A phenylalanine on a loop, just ahead of an exposed strand edge, marks the binding site on this target, a conserved domain protein from the Bacillus cereus group. Its partner is a 73-residue minibinder. All structures and binding effects here are computed, not measured.

Target: MKEVTIREFIKGVNDKKNLRVILENDFLSMQSNKVLNLECRIGKIVINDWEVNIKNCKILTVEKEYIITDDYSNTKLIVYPSV

Starting binder: SEEAIAELRNKRIIASLKRQSITFGPIIEEIIKKIMGKTKEELISEVKEIAKENGLDVKVFIPEVTEEEVKNQ

Co-folded model of the target and the binder:
């Protein structure tokens, strides 16, 4: 695993049409069938209407996936561009 | 009692969902509204239904709460 910047994450996923997103925490794992919208704002990322406050998160990359983790909870957002 | 265990479990789930800096926004708010007063099976069913209505596929993990934890709340 390698830590990446927000800029590197956005560059890696920008213009991808086949993103999948999984949110995992202690209580559930939810997977989106597809990503229809990706926006980047100061301090947050919006994926389909889902807000990610990135101020307290780190972004890791492994293989072709990105993992956004929260320091305060067991929450992960897993983003992978498919082919 | 089972009722006290279920209440503490559901309160913990709500608190955890509200603390997340990573969230599914309105979907999480809808789930939070339906948690209190539910059995384990009812909660799993309702979360899956809400997820399906929003085009999501979900697996639900229900935390175990012990009688000791209820006494210490």
């Amino acid at each position: 695993m390698k830590e990446v910047t927000i800029r590197e994450f956005i560059k890696g996923v920008n213009d991808k049409k086949n993103l999948r997103v999984i949110l995992e925490n202690d209580f559930l794992s939810m997977q989106s069938n597809k990503v229809l919208n990706l926006e980047c704002r100061i301090g947050k990322i919006v994926i389909n209407d889902w807000e990610v406050n990135i101020k307290n998160c780190k972004i890791l990359t492994v293989e072709k996936e990105y993992i956004i983790t929260d320091d305060y909870s067991n929450t992960k957002l897993i983003v992978y561009p498919s082919v | 009692s089972e009722e006290a265990i279920a209440e503490l479990r559901n309160k913990r789930i709500i608190a955890s969902l509200k603390r997340q800096s990573i969230t599914f926004g309105p979907i999480i708010e809808e789930i939070i509204k339906k948690i209190m007063g539910k059995t384990k099976e009812e909660l799993i069913s309702e979360v899956k239904e809400i997820a399906k209505e929003n085009g999501l596929d979900v697996k639900v993990f229900i935390p175990e709460v012990t009688e000791e934890e209820v006494k210490n709340q």

Binder D57, K59 and F61 initially pair their backbones with target Q31, S29 and F27. Binder I13 rests on target F27, binder F24, I27, L56 and V58 gather around target M30, and binder I22 sits among target V52, C57, I68, T75 and L77. Each trial modifies the incumbent, the best design so far.

With I27→E/D57→S, the binder is predicted to hold the target less tightly. I27, in the second helix, lies against target M30, while D57, in the strand, bonds to target Q31 through its backbone. The variant has no reliable pose, so contacts cannot explain the decline, and the pair is dropped.

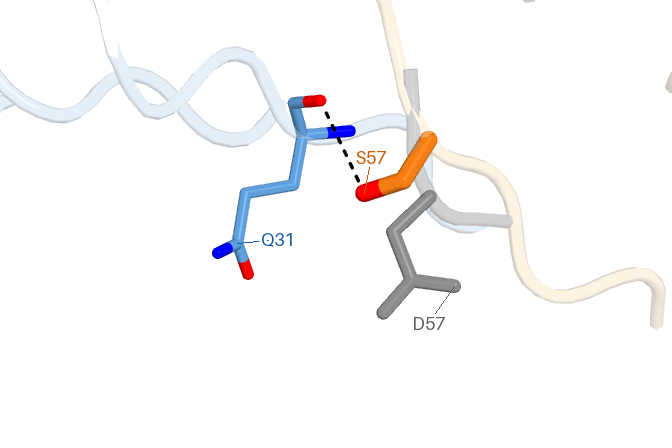
D57→S beside target Q31, with the old side chain gray, the new one orange and target residues blue, as in every close-up. The close-ups each come from a single predicted structure, whose polar contacts are dashed; the text goes by what most predictions agree on, which may be fewer bonds.

If you make Q20→H/V58→L, predicted binding goes down. Loop residue Q20 hydrogen-bonds to target N25 and T75, and strand residue V58 meets target M30. Histidine may not reproduce the amide's bonds, or leucine may crowd the strand, but the variant's placement is too uncertain to tell. The incumbent stays.

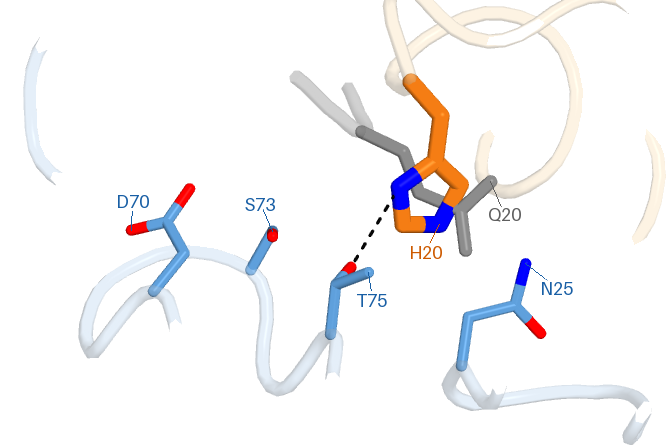
Q20→H with target N25, D70, S73 and T75.

Predicted affinity for the S21→A/V58→G variant falls steeply. Alanine removes the loop hydroxyl that bonds to target D70, and glycine removes the side chain touching target M30. Glycine may also loosen the strand, although no dependable pose is available to confirm this. Neither swap is kept.

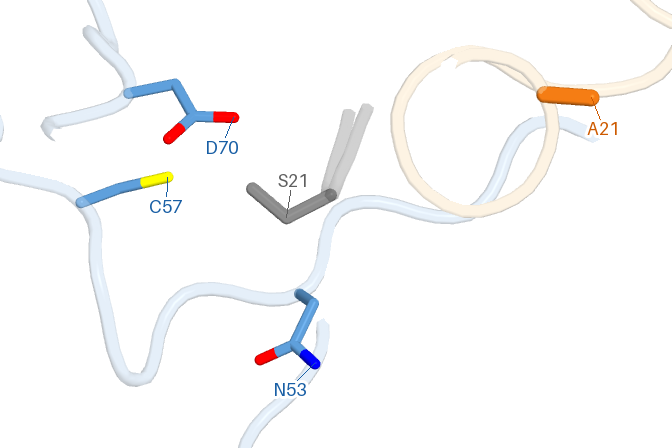
S21→A, laid onto the incumbent's pose, with target N53, C57 and D70.

Relative to the incumbent, V60→L/F61→E is expected to bind worse. In the strand, V60 only grazes the target, whereas F61 spreads over target F27, L28 and S29. The variant cannot be placed with confidence, but trading that ring for a carboxylate plausibly costs nonpolar packing. The starting design stands.

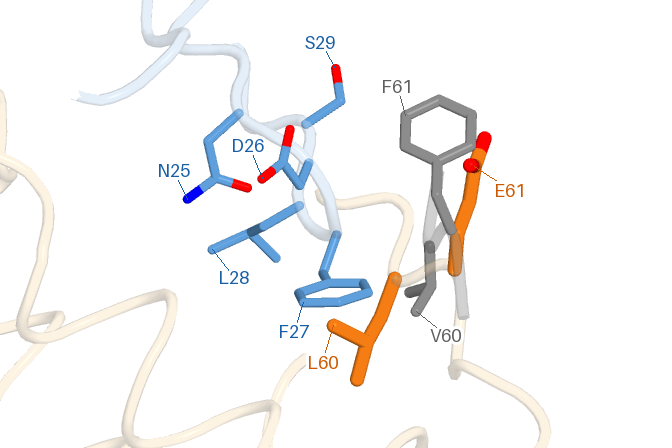
V60→L/F61→E along target N25, D26, F27, L28 and S29.

Calculations indicate that S16→I/I28→Y favors complex formation. In the first helix, S16 has no lasting contact, while isoleucine lies against target D26 and F27. In the second, I28 merely brushes target M30, while tyrosine reaches target L23 and L28 and hydrogen-bonds to N25. Binder R19 also gains a salt bridge to target D26. Fuller coverage of this loop probably helps, though the credit cannot be divided. Both swaps enter the incumbent.

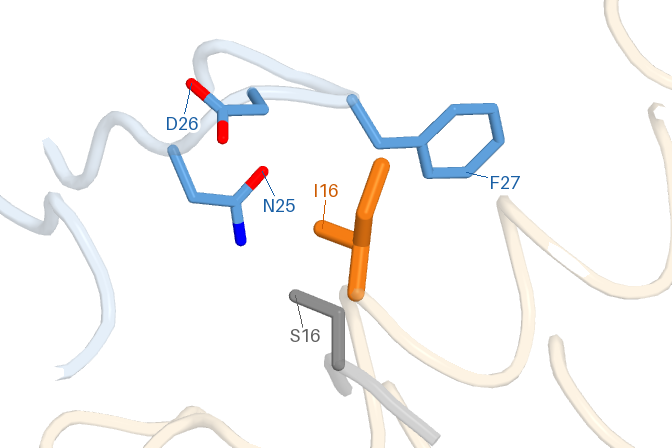
S16→I with target N25, D26 and F27.

What happens to modelled binding with L17→I/I27→T is that it roughly stays put. First-helix position 17 touches target F27 with either isomer. Threonine at 27 keeps target M30 but gives up W50, which I27 reaches in the incumbent. Gains elsewhere, such as binder Y28 meeting target M30, may compensate. The swaps are not adopted.

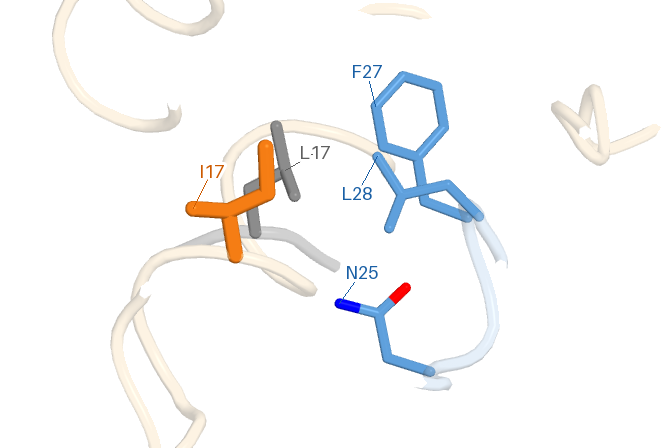
L17→I with target N25, F27 and L28.

With R19→H/I31→V, the modelled binder appears to bind about as tightly. Histidine loses the loop's salt bridge to target D26 and only skims target S73, while second-helix position 31 is marginal with either side chain. The bridge may be worth little, as is common for ion pairs competing with water. The incumbent is retained.

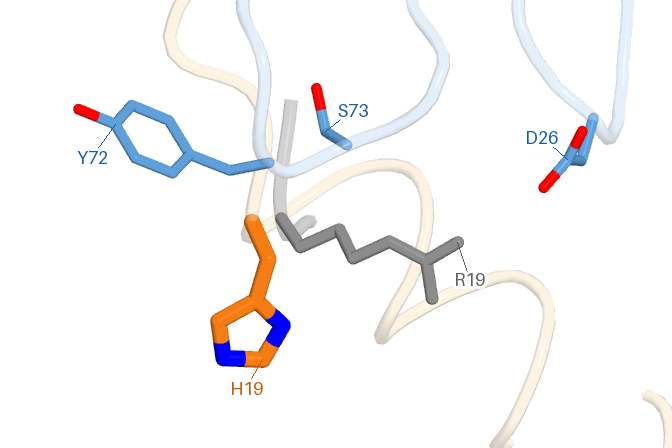
R19→H with target D26, Y72 and S73.

If you make I27→E/L56→K, computed binding goes up. Lysine keeps the strand leucine's contacts with target M30, S32 and W50, adds Q31, and forms a salt bridge with target D49. Glutamate still touches target M30 and hydrogen-bonds to W50, although it comes close to the like charge of D49.

Both side chains offer a nonpolar stem and a charged tip, which seems to suit this mixed patch. Lysine may also offset the repulsion between the acids, a help I27→E lacks in the first trial. Both swaps are carried forward.

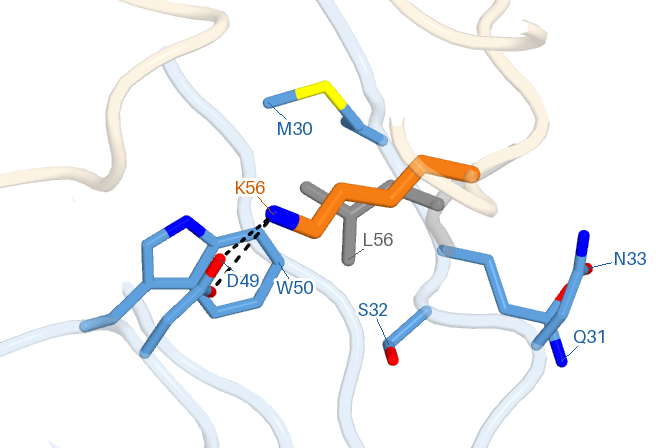
L56→K with target M30, Q31, S32, D49 and W50.

Predicted affinity for the G25→P/D57→S variant goes up. The loop glycine hardly meets the target, but proline sets its ring against target L23 and W50 and may stiffen the loop. Serine preserves the backbone bond to target Q31 while removing a negative charge. Proline makes the more visible difference, though neither swap is tested alone. This becomes the incumbent, which now carries both swaps from the first trial in a different context.

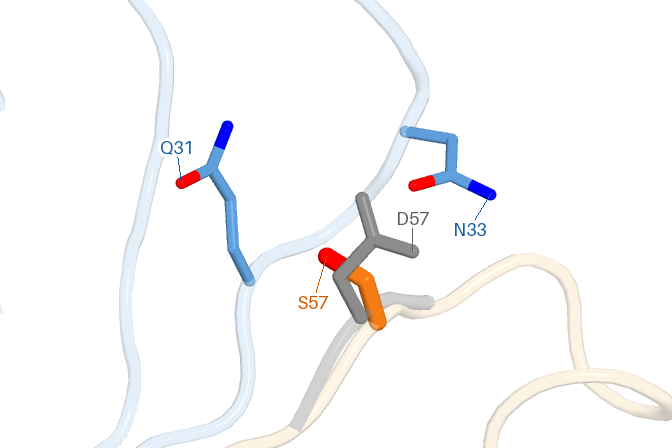
D57→S with target Q31 and N33.

Relative to the incumbent, L43→E/K56→H is predicted to bind far worse. L43, in the third helix, leans on target F27, where a carboxylate would be poorly matched. Histidine is shorter than lysine and mostly neutral, so it probably cannot maintain the bridge to target D49. No trustworthy pose emerges to separate these effects, and both swaps are discarded.

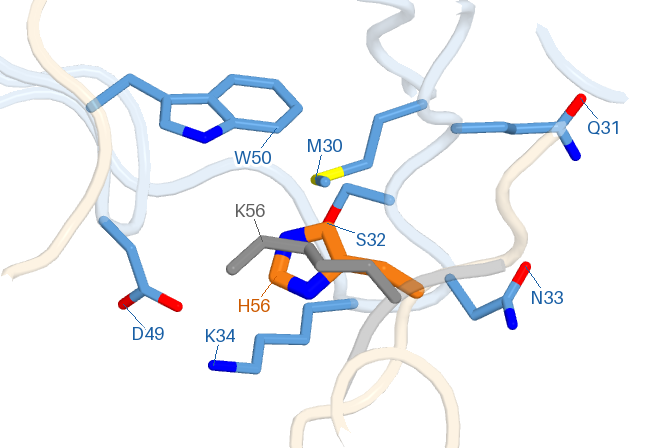
K56→H with target M30, Q31, S32, D49 and W50.

Calculations indicate that I31→K/K56→Q strongly disfavors complex formation. Lysine puts a charge where I31 borders the nonpolar target residues F27 and L28, and glutamine removes the charge that pairs with target D49. Either could be responsible, since the variant's binding geometry is unresolved. The incumbent holds.

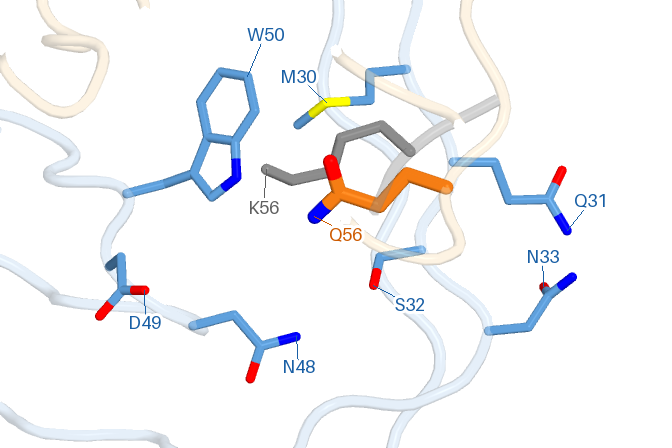
K56→Q with target M30, Q31, S32, D49 and W50.

With S21→Q/E53→K, predicted binding stays about where it is. S21, by now only loosely touching the target, gives way to a glutamine that rests on target Y72. Third-helix position 53 makes no persistent contact with either charge. These swaps seem peripheral, and neither is kept.

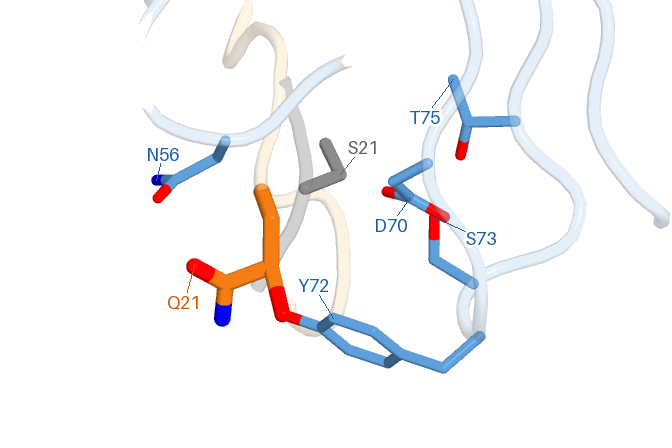
S21→Q with target D70, Y72, S73 and T75.

With I31→T/I62→L, the binder is computed to bind far less tightly. Threonine loses a faint contact with target F27 and L28, and loop position 62 grazes F27 before and after. Yet the whole binder shifts, and its I22 loses a backbone bond to target N53. The local contacts explain little; these isoleucines may instead support the binder's own fold. Both remain in the incumbent.

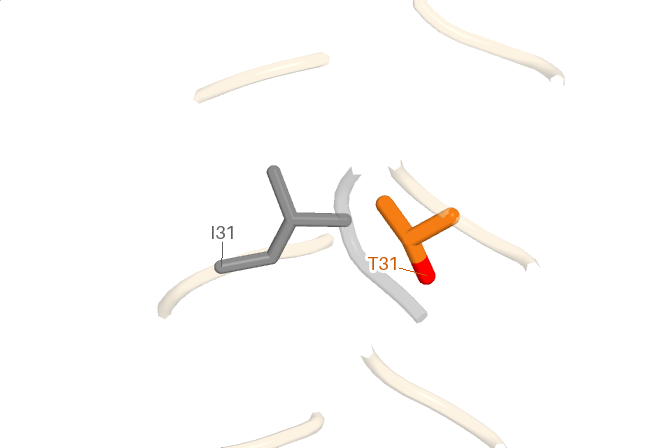
I31→T, with the incumbent laid onto the variant's pose and no target residue near enough to draw.

If you make S21→N/A51→D, predicted binding drops sharply. Asparagine gains hydrogen bonds to target N25, N53, S73 and T75, while aspartate in the third helix loses alanine's light touch on target M30. The binder moves, and its I22 parts from target I68 and the N53 backbone. The new polar bonds apparently cannot repay the displacement, or the cost of a charge at 51. The pair is rejected.

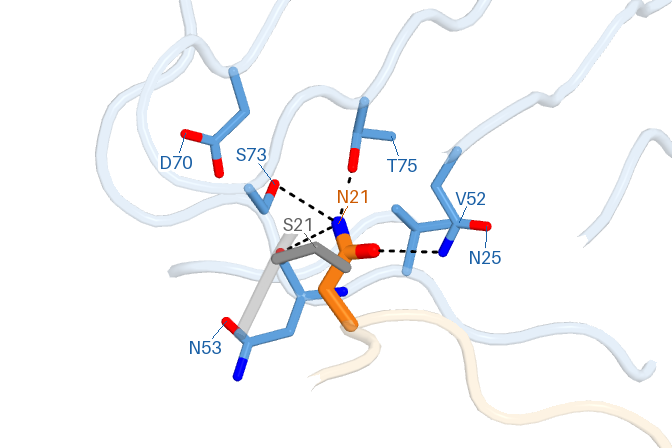
S21→N with target N25, N53, D70, S73 and T75.

Predicted affinity for the I13→F/K56→T variant goes far down. Phenylalanine may be too bulky where first-helix I13 meets target F27, and threonine has neither lysine's reach across target M30 and W50 nor its charge for D49. Without a credible pose, both explanations are tentative. The incumbent is unchanged.

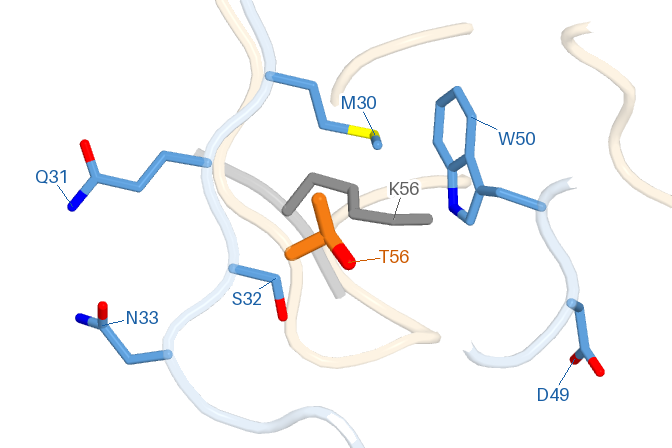
K56→T with target M30, Q31, S32, D49 and W50.

Relative to the incumbent, I16→V/Y28→F is expected to bind much worse. Valine shortens the side chain covering target N25, D26 and F27, and phenylalanine lacks the hydroxyl that bonds to target N25. These small deletions leave the complex ill defined, suggesting that at least one of the two fits is exacting. Neither swap survives.

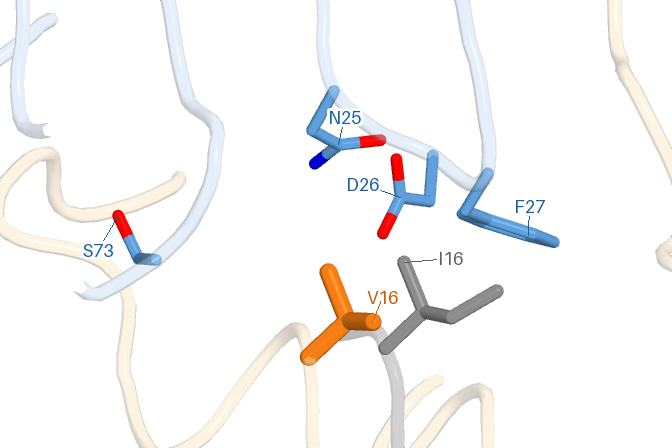
I16→V with target N25, D26, F27 and S73.

The best design overall carries S16→I/G25→P/I27→E/I28→Y/L56→K/D57→S. It is predicted to bind far better than the start, with a confidently modelled interface.

Final binder: SEEAIAELRNKRIIAILKRQSITFPPEYEEIIKKIMGKTKEELISEVKEIAKENGKSVKVFIPEVTEEEVKNQ

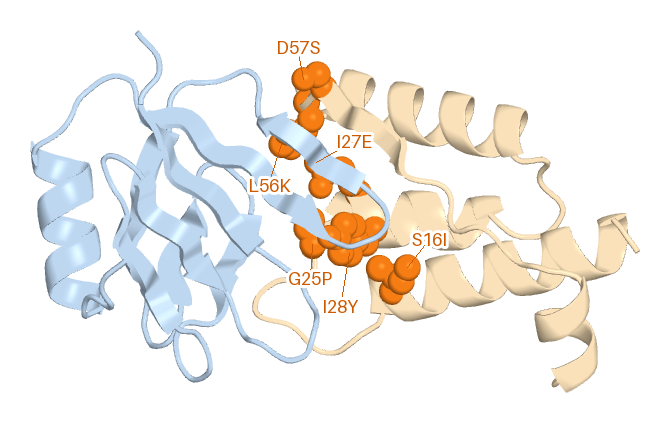
The final complex, with the target pale blue, the binder pale orange and side chains that differ from the start as orange spheres.

The predictions favor a binder that pairs its strand with the target's backbone through positions 57, 59 and 61, and surrounds target F27 with nonpolar side chains: I13, I16, L17, L43, V47, V60 and F61. Beside these, they favor tyrosine at 28, with its ring on target L23 and L28 and a hydrogen bond to N25. The preferred binder loop seats I22 against target C57, I68 and L77, and P25 against target L23 and W50. Around target M30, the preference is for valine at 58, glutamate at 27 and a long cation at 56 that reaches target D49.

Because the swaps come in pairs, the cautions are inferences. The predictions disfavor replacing binder K56 with shorter, neutral residues, putting charges among the side chains around target F27, trimming binder positions 16 and 28 together, and making position 31 polar. They tolerate some change at binder positions 17, 19 and 53, but do not reward extra hydrogen bonds that come with displacing binder I22.